Substitutions in a minibinder for a CGNR zinc finger protein

The surface covered by the binder combined helices and loops near the target's amino terminus with strands and loops from much later in its chain, and it mixed nonpolar patches with charged side chains. The target was a zinc finger CGNR domain-containing protein from Actinomycetes, and its partner was a minibinder of 74 residues. All structures and outcomes described here were predicted by computation, not measured.

Target sequence: MIDEEELLLGVLNTAPLNGGHPEEHLTGERGADLARTLGGTGSPEELEQLRRVRDALQSLIRGRTETLGALQQVMDEVHMVGTVTPGGLSWSLAAPDDVRLAAQVIQAWSAVSQRLPGRLRACANEECNLYLIDHTRPGTAKWCSMATCGNRMKARAHAARRRSRSR

Starting binder sequence: MREKAYDIIRRNYSEEAAEELKRRAEEAGIDVEDVEAKSRPGLLMLYSPDRIMVILGDPNNKKLLRNALALMFQ

Predicted starting complex, target first:
Amino acid sequence: MIDEEELLLGVLNTAPLNGGHPEEHLTGERGADLARTLGGTGSPEELEQLRRVRDALQSLIRGRTETLGALQQVMDEVHMVGTVTPGGLSWSLAAPDDVRLAAQVIQAWSAVSQRLPGRLRACANEECNLYLIDHTRPGTAKWCSMATCGNRMKARAHAARRRSRSR
Amino acid sequence: MREKAYDIIRRNYSEEAAEELKRRAEEAGIDVEDVEAKSRPGLLMLYSPDRIMVILGDPNNKKLLRNALALMFQ
């Protein structure tokens, strides 16, 4: 079973940049196979909804809010169904088959953002379009010592110098 | 089921890529044995004590893997 963080990142990272060119992976049979791996139907309509949600969420993560309407359009086709059992009330998402996975991605984004505020991050490198979820606790990182931070700073500086020299 | 990321990357990509994972983890102060992964059709999921990364699992896209590792351990 794919959890919320895996679903969210699995969709967010389907348009990596290669030499400044977006590579669209939510297309064709490979895109359909990927969507089915994530729990969807793999239909062309589902892939279009996933691309729309992905692009809108990427914009939101980068601080732009003009894409909220795209997310709302997906959720307009969705409602919650309560099921009463002897064990209690259970809520489930009801949506058309081709919309359900896209809506689940929006739910995953909302849940991750609430549980881990500020931890869903975009790569600052303009030559990639990748996202990650940072589980480092503020002020409690066991390996975020001066030695660990210094090693990362040295590694980044060393890599930059190597690229300059290997011209 | 999660496995050691080193083993999955060596098997699915190359020993060179697995050594890059090890080098980046060491540079970040992370024991490479604590980095885990899952492989699903079309997806590679990476877990460290600090971060979760999920990318397309195409063995022929070594640049994507390299970029993901750089982001994960920066």

Each variant was made from the best design so far, the incumbent, and compared with it. Substitutions always refer to the binder.

The first substitution, Leu43→Glu, changed a residue in the binder's second strand that lay against target Leu34, Thr37 and Leu38. In this variant, the predicted hold on the target was far weaker. No reliable bound arrangement emerged, probably because a carboxylate is costly to strip of water and bury among leucines. Leu43 was retained.

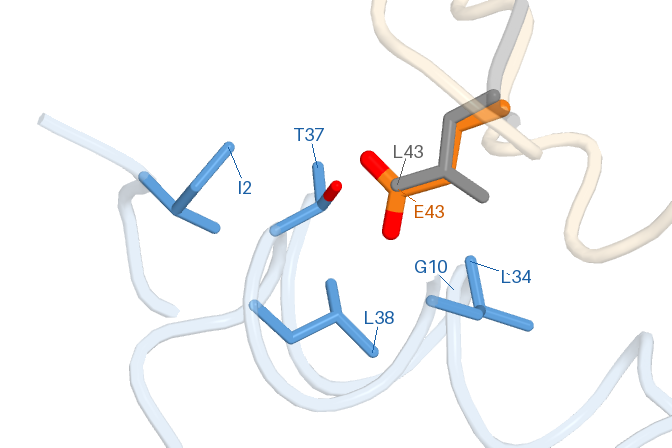
Leu43→Glu near target Leu34, Thr37 and Leu38, with the old side chain gray, the new one orange and target residues blue. Dashes in these pictures mark polar contacts in a single prediction; the text counts only contacts that most of the models share.

Ala28→Gln/Val54→Tyr altered two sites. Ala28, in the binder's second helix, only grazed target Arg152. Val54, in its third strand, rested on target Leu9 and Gly10 and made a backbone hydrogen bond to Asn13. This binder fell far short of the incumbent in predicted binding and could not be placed with confidence. Tyrosine may have been too bulky so close to the target helix, although neither substitution was tested alone.

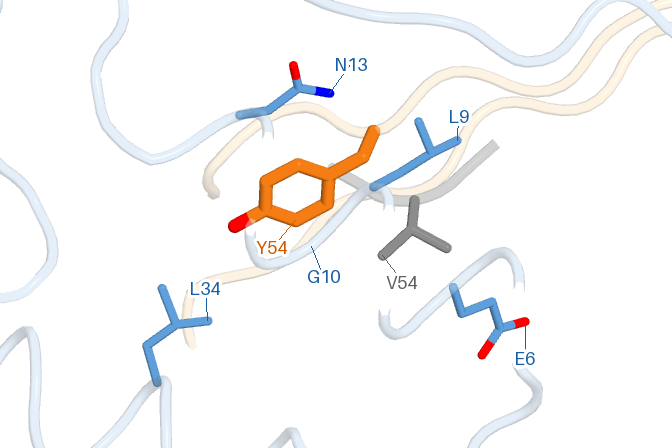
Val54→Tyr beside target Leu9, Gly10 and Asn13.

Arg40→Met removed a charge from the binder's first strand, where the arginine made only glancing contact with target Thr37. Carrying it, the modelled complex appeared much less stable than the incumbent, and its geometry was uncertain. So slight a contact did not explain so large a loss.

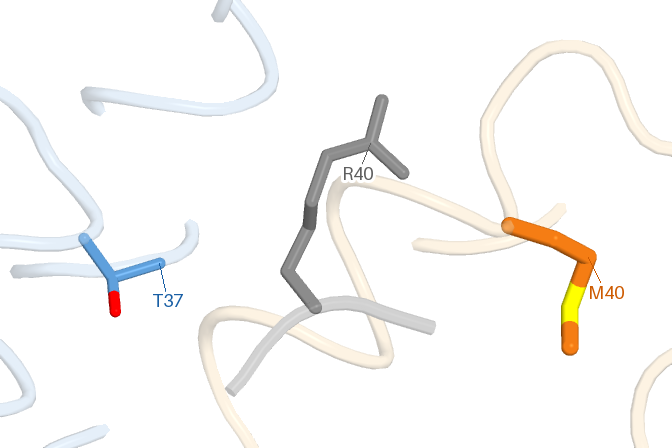
Arg40→Met beside target Thr37.

Leu71→Met/Met72→Asp changed neighbors in the binder's third helix. Leu71 sat against target Cys123, Leu130 and Leu132, whereas Met72 had no consistent partner on the target. With this pair, predicted binding weakened sharply, leaving no dependable model of the complex. A flexible methionine might have fitted the patch less well, or aspartate might have destabilized the helix; the two effects could not be separated.

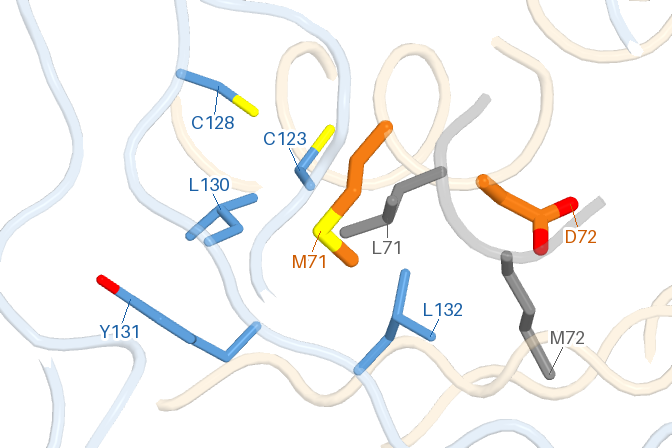
Leu71→Met/Met72→Asp near target Cys123, Leu130 and Leu132.

Val54→Leu/Asn67→Asp enlarged the side chain over target Leu9 and Gly10 and put a charge on a third-helix residue that brushed target Leu130. The predicted outcome, relative to the incumbent, was a large loss, with no well-defined binding mode. Both variants that enlarged Val54 thus fared badly, which suggested limited room there, but each carried a second substitution that could have been responsible.

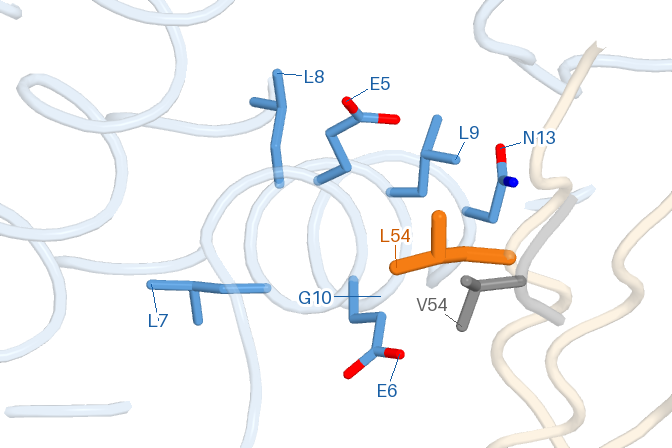
Val54→Leu near target Glu6, Leu9, Gly10 and Asn13.

Leu71→Lys returned to the leucine covering target Cys123, Leu130 and Leu132, this time changing it alone. It was a large loss for predicted binding, and the binder's position became uncertain. The likely cause was a charged amino group on a nonpolar patch that offered little to replace its surrounding water. The starting design remained the incumbent.

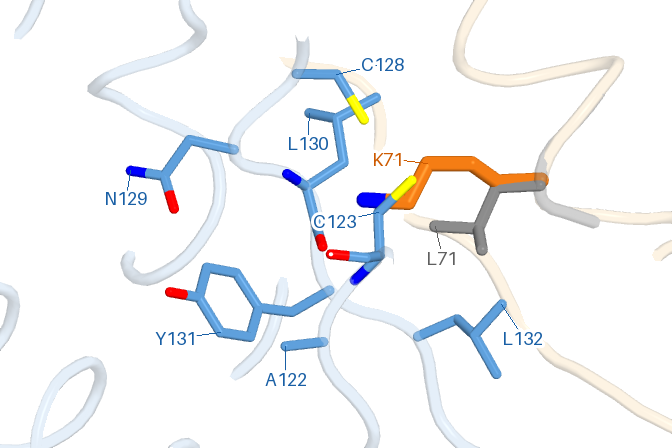
Leu71→Lys beside target Cys123, Leu130 and Leu132.

Lys63→Glu reversed a charge in the binder's third helix, where lysine just reached target loop residues Asn18 and Gly19. The predicted hold on the target was stronger. Glu63 settled against target Asn18, the binder shifted, and binder Asp50 lost its salt bridge to target Arg152. The benefit may have come from the closer loop contact or from the repositioning as a whole. This variant became the incumbent.

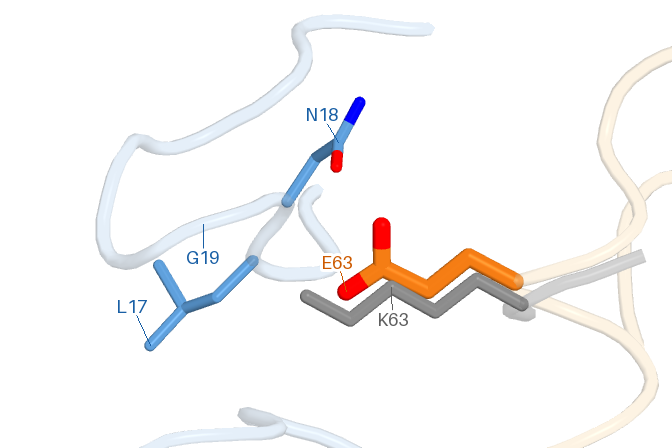
Lys63→Glu beside target Leu17, Asn18 and Gly19.

Arg40→Leu/Pro41→Leu replaced an arginine lightly touching target Met1, Ile2 and Thr37, together with the adjacent loop proline, which made a backbone hydrogen bond to Thr37. This binder greatly underperformed the incumbent in predicted binding and yielded no trustworthy placement. Both nonpolar replacements of Arg40 had now accompanied large losses, suggesting a role beyond its visible contacts, though losing proline's rigidity could also have mattered.

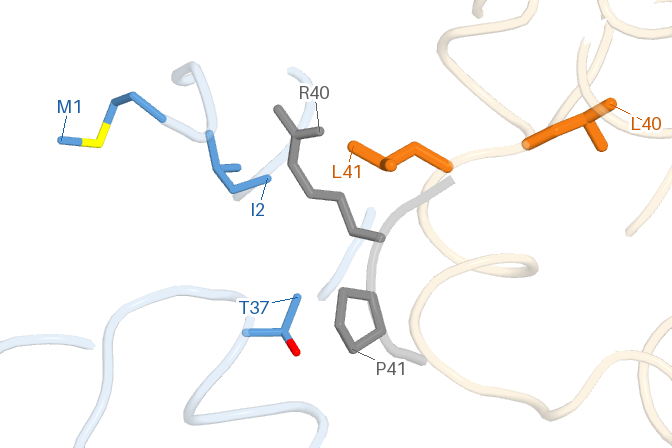
Arg40→Leu/Pro41→Leu near target Met1, Ile2 and Thr37.

Asp50→Tyr put an aromatic ring on a binder loop residue whose backbone was hydrogen-bonded to the backbones of target His135 and Thr136. The modelled complex appeared about as stable as the incumbent. Tyr50 kept the bond to His135, lost that to Thr136, and leaned against target Thr136 and Cys144. New packing may have offset the missing bond. Asp50 stayed.

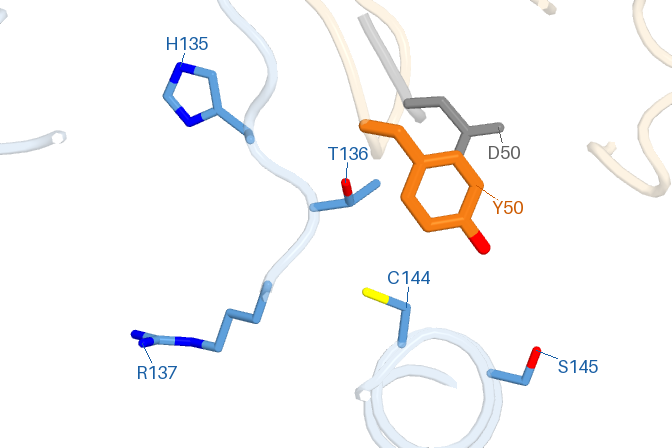
Asp50→Tyr near target His135, Thr136 and Cys144.

Tyr47→Phe removed the hydroxyl from a residue in the binder's second strand that hydrogen-bonded to target Glu6. With this substitution, predicted binding weakened greatly, and no convincing complex was obtained. Because phenylalanine preserves the ring, the result pointed to the hydroxyl, a good hydrogen-bond donor for a carboxylate, as the important feature.

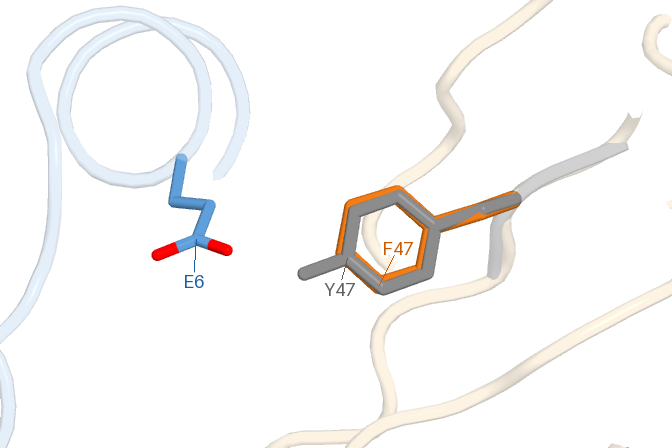
Tyr47→Phe beside target Glu6.

Tyr47→Lys/Pro49→Ile changed the same partner of target Glu6, along with a binder loop proline that skimmed target His135. Against the incumbent, the computed outcome was a large loss, and the bound geometry was unresolved. Lysine can pair with glutamate in principle, but it may have lacked the positioning supplied by tyrosine's rigid ring. The loop substitution could also have contributed.

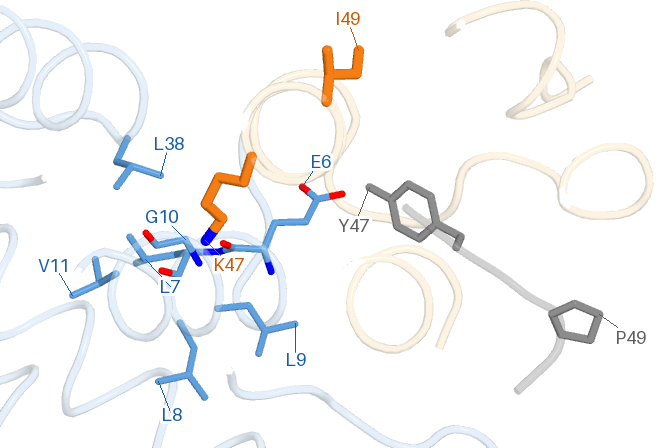
Tyr47→Lys/Pro49→Ile with target Glu6, Leu9 and Gly10.

Pro41→Arg changed only the loop residue that made a backbone hydrogen bond to target Thr37. It was a loss for predicted binding. Arg41 preserved the bond and even added packing against Thr37, so the contacts did not account for the decline. Proline may have helped by holding the binder's loop in shape, and it was kept.

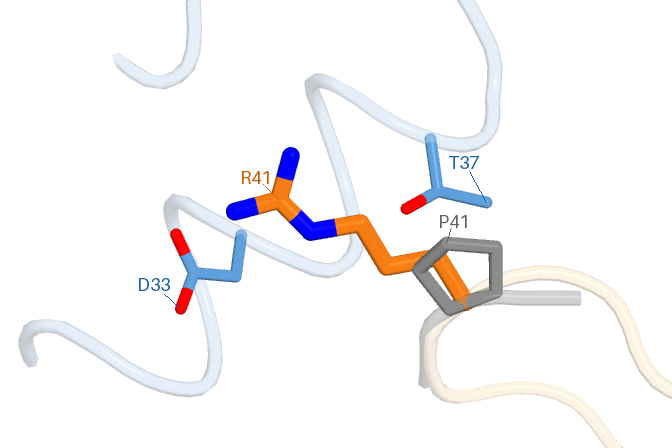
Pro41→Arg near target Asp33 and Thr37.

Leu64→Val shortened a side chain in the binder's third helix that spanned target Pro16 and Leu130. In this variant, the predicted hold was weaker. Val64 reached Pro16 but no longer Leu130, and binder Leu43 lost its contact with target Thr37. Leucine's extra length seemed necessary to bridge the two target loops.

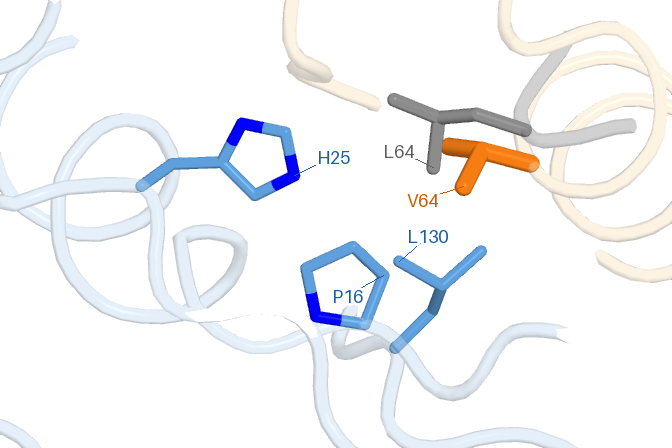
Leu64→Val near target Pro16, His25 and Leu130.

Asp58→Asn neutralized a binder loop residue that formed a salt bridge with target Arg30. The resulting binder trailed the incumbent by a wide margin in predicted binding. Asn58 scarcely met Arg30, and binder Asn61 lost its hydrogen bond to target Glu23, although binder Leu56 gained contact with target Leu34. Since aspartate and asparagine are nearly equal in size, the negative charge was probably what mattered.

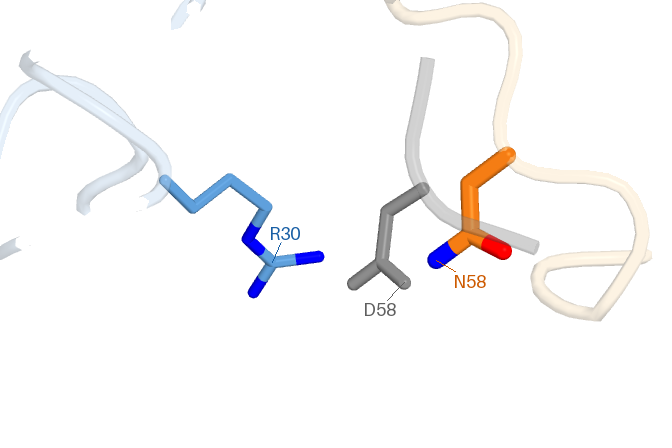
Asp58→Asn beside target Arg30.

Glu63→Met exchanged the glutamate lying against target Asn18 for an uncharged side chain. Carrying it, the modelled complex appeared less stable than the incumbent. Met63 still contacted Asn18, but the binder shifted. Glutamate had now surpassed both lysine and methionine, suggesting that its carboxylate contributed something beyond simple contact. Glu63 was carried forward.

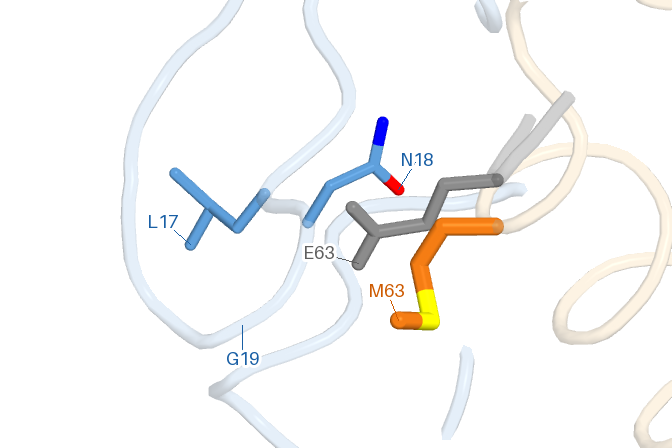
Glu63→Met beside target Leu17, Asn18 and Gly19.

Ile52→Leu/Leu56→Tyr altered the binder's third strand. Ile52 touched target Leu9 and His135 and paired backbone to backbone with Ile133, while Leu56 lay against target His25 and Arg30. With this pair, predicted binding improved. Leu52 kept the backbone bond and the Leu9 contact, exchanging His135 for target Glu5. Tyr56 retained both neighbors, reached target Leu34 and hydrogen-bonded to Arg30. Either change in fit could have produced the gain, and both entered the new incumbent.

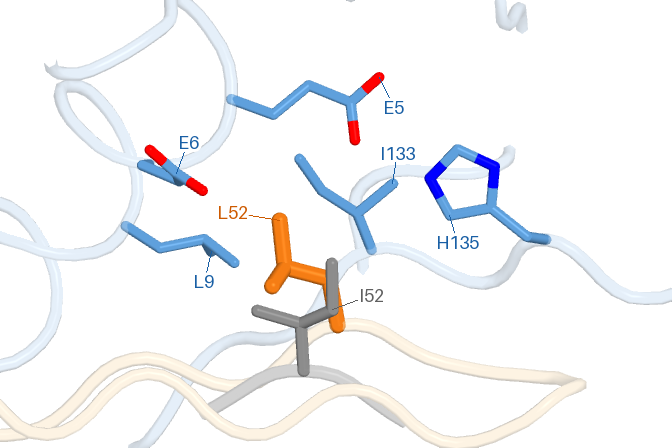
Ile52→Leu near target Glu5, Leu9, Ile133 and His135.

Tyr56→Pro/Leu71→Phe replaced that tyrosine, with its contacts to target His25, Arg30 and Leu34, and the leucine over target Cys123, Leu130 and Leu132. The predicted outcome, compared with the incumbent, was a gain. Pro56 gave up Arg30 and nestled against target Thr14, His25 and Leu34. Phe71 kept the leucine's partners and extended to target Ala122 and Tyr131.

Elsewhere, binder Arg51 gained packing and a salt bridge with target Asp134, while binder Asp50 and Glu63 lost hydrogen bonds to the backbones of target Thr136 and Gly19, respectively. A broad, rigid ring plausibly covered the nonpolar patch better than leucine, methionine or lysine, but its contribution could not be separated from that of Pro56. Both substitutions were adopted.

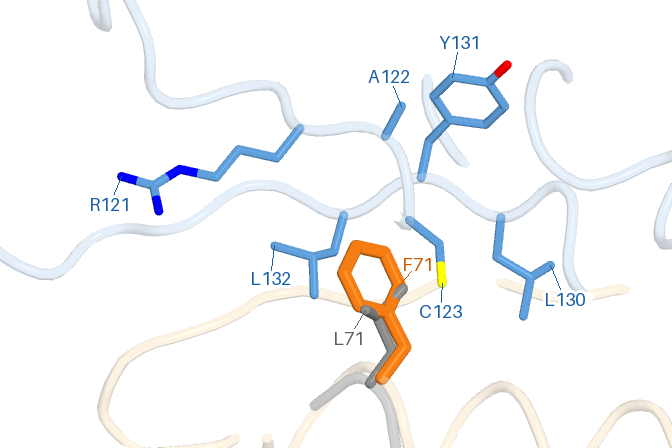
Leu71→Phe beside target Ala122, Cys123, Leu130, Tyr131 and Leu132.

Met45→Leu/Arg51→Ile changed a second-strand residue touching target Ile2 and a third-strand residue that lay against target Leu132 and Asp134, forming a salt bridge with the latter. The pair was predicted to be roughly neutral for binding. Leu45 contacted target Glu6 instead, and Ile51 kept both packing partners without the salt bridge. Binder Lys38 also lost its salt bridge to target Glu6. These ion pairs may have contributed little, or the altered packing compensated for them. The incumbent stood.

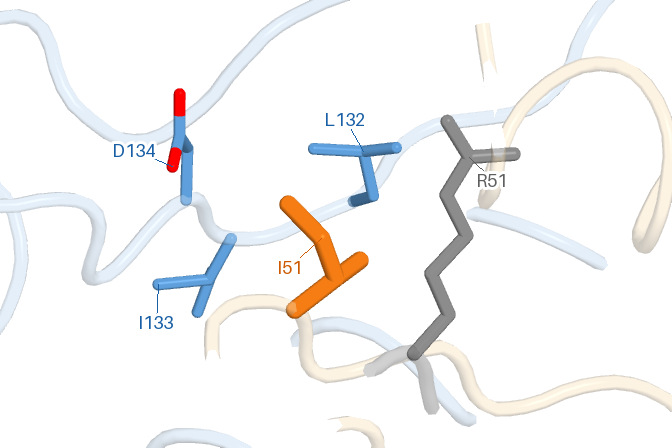
Arg51→Ile beside target Leu132, Ile133 and Asp134.

The best design overall therefore carried Ile52→Leu/Leu56→Pro/Lys63→Glu/Leu71→Phe relative to the start. Its predicted binding was far better than that of the starting design, and its interface was modelled with confidence.

Final binder sequence: MREKAYDIIRRNYSEEAAEELKRRAEEAGIDVEDVEAKSRPGLLMLYSPDRLMVIPGDPNNKELLRNALAFMFQ

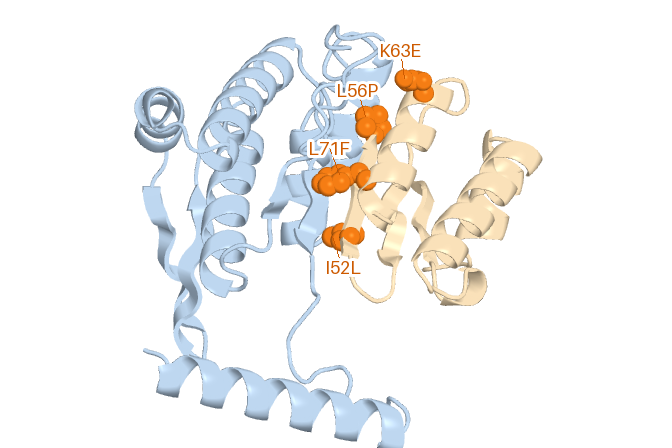
The final complex, with the target pale blue, the binder pale orange and side chains that differ from the start as orange spheres.

Taken together, the predictions favored a binder with well-fitted nonpolar side chains on the target's nonpolar patches: leucine at 43 against target Leu34 and Leu38, leucine at 64 spanning target Pro16 and Leu130, and a large hydrophobic residue at 71 over target Cys123, Leu130 and Leu132. Along the third strand, they favored Leu52, a compact Val54 and Pro56, with backbone hydrogen bonds to target Ile133 and Asn13. The evidence for those three residues, and for Phe71, came only from paired substitutions.

Among polar groups, the predictions favored the hydroxyl of binder Tyr47 for target Glu6, the charge of binder Asp58 for target Arg30, and glutamate at binder position 63 beside target Asn18. Binder Arg40 and Pro41 were best preserved, although their contacts did not reveal why, while positions 45, 50 and 51 tolerated the replacements tried. The changes to avoid, by these predictions, were placing charge on the nonpolar patches, shortening Leu64, removing the hydroxyl at 47 or the charge at 58, and possibly enlarging Val54.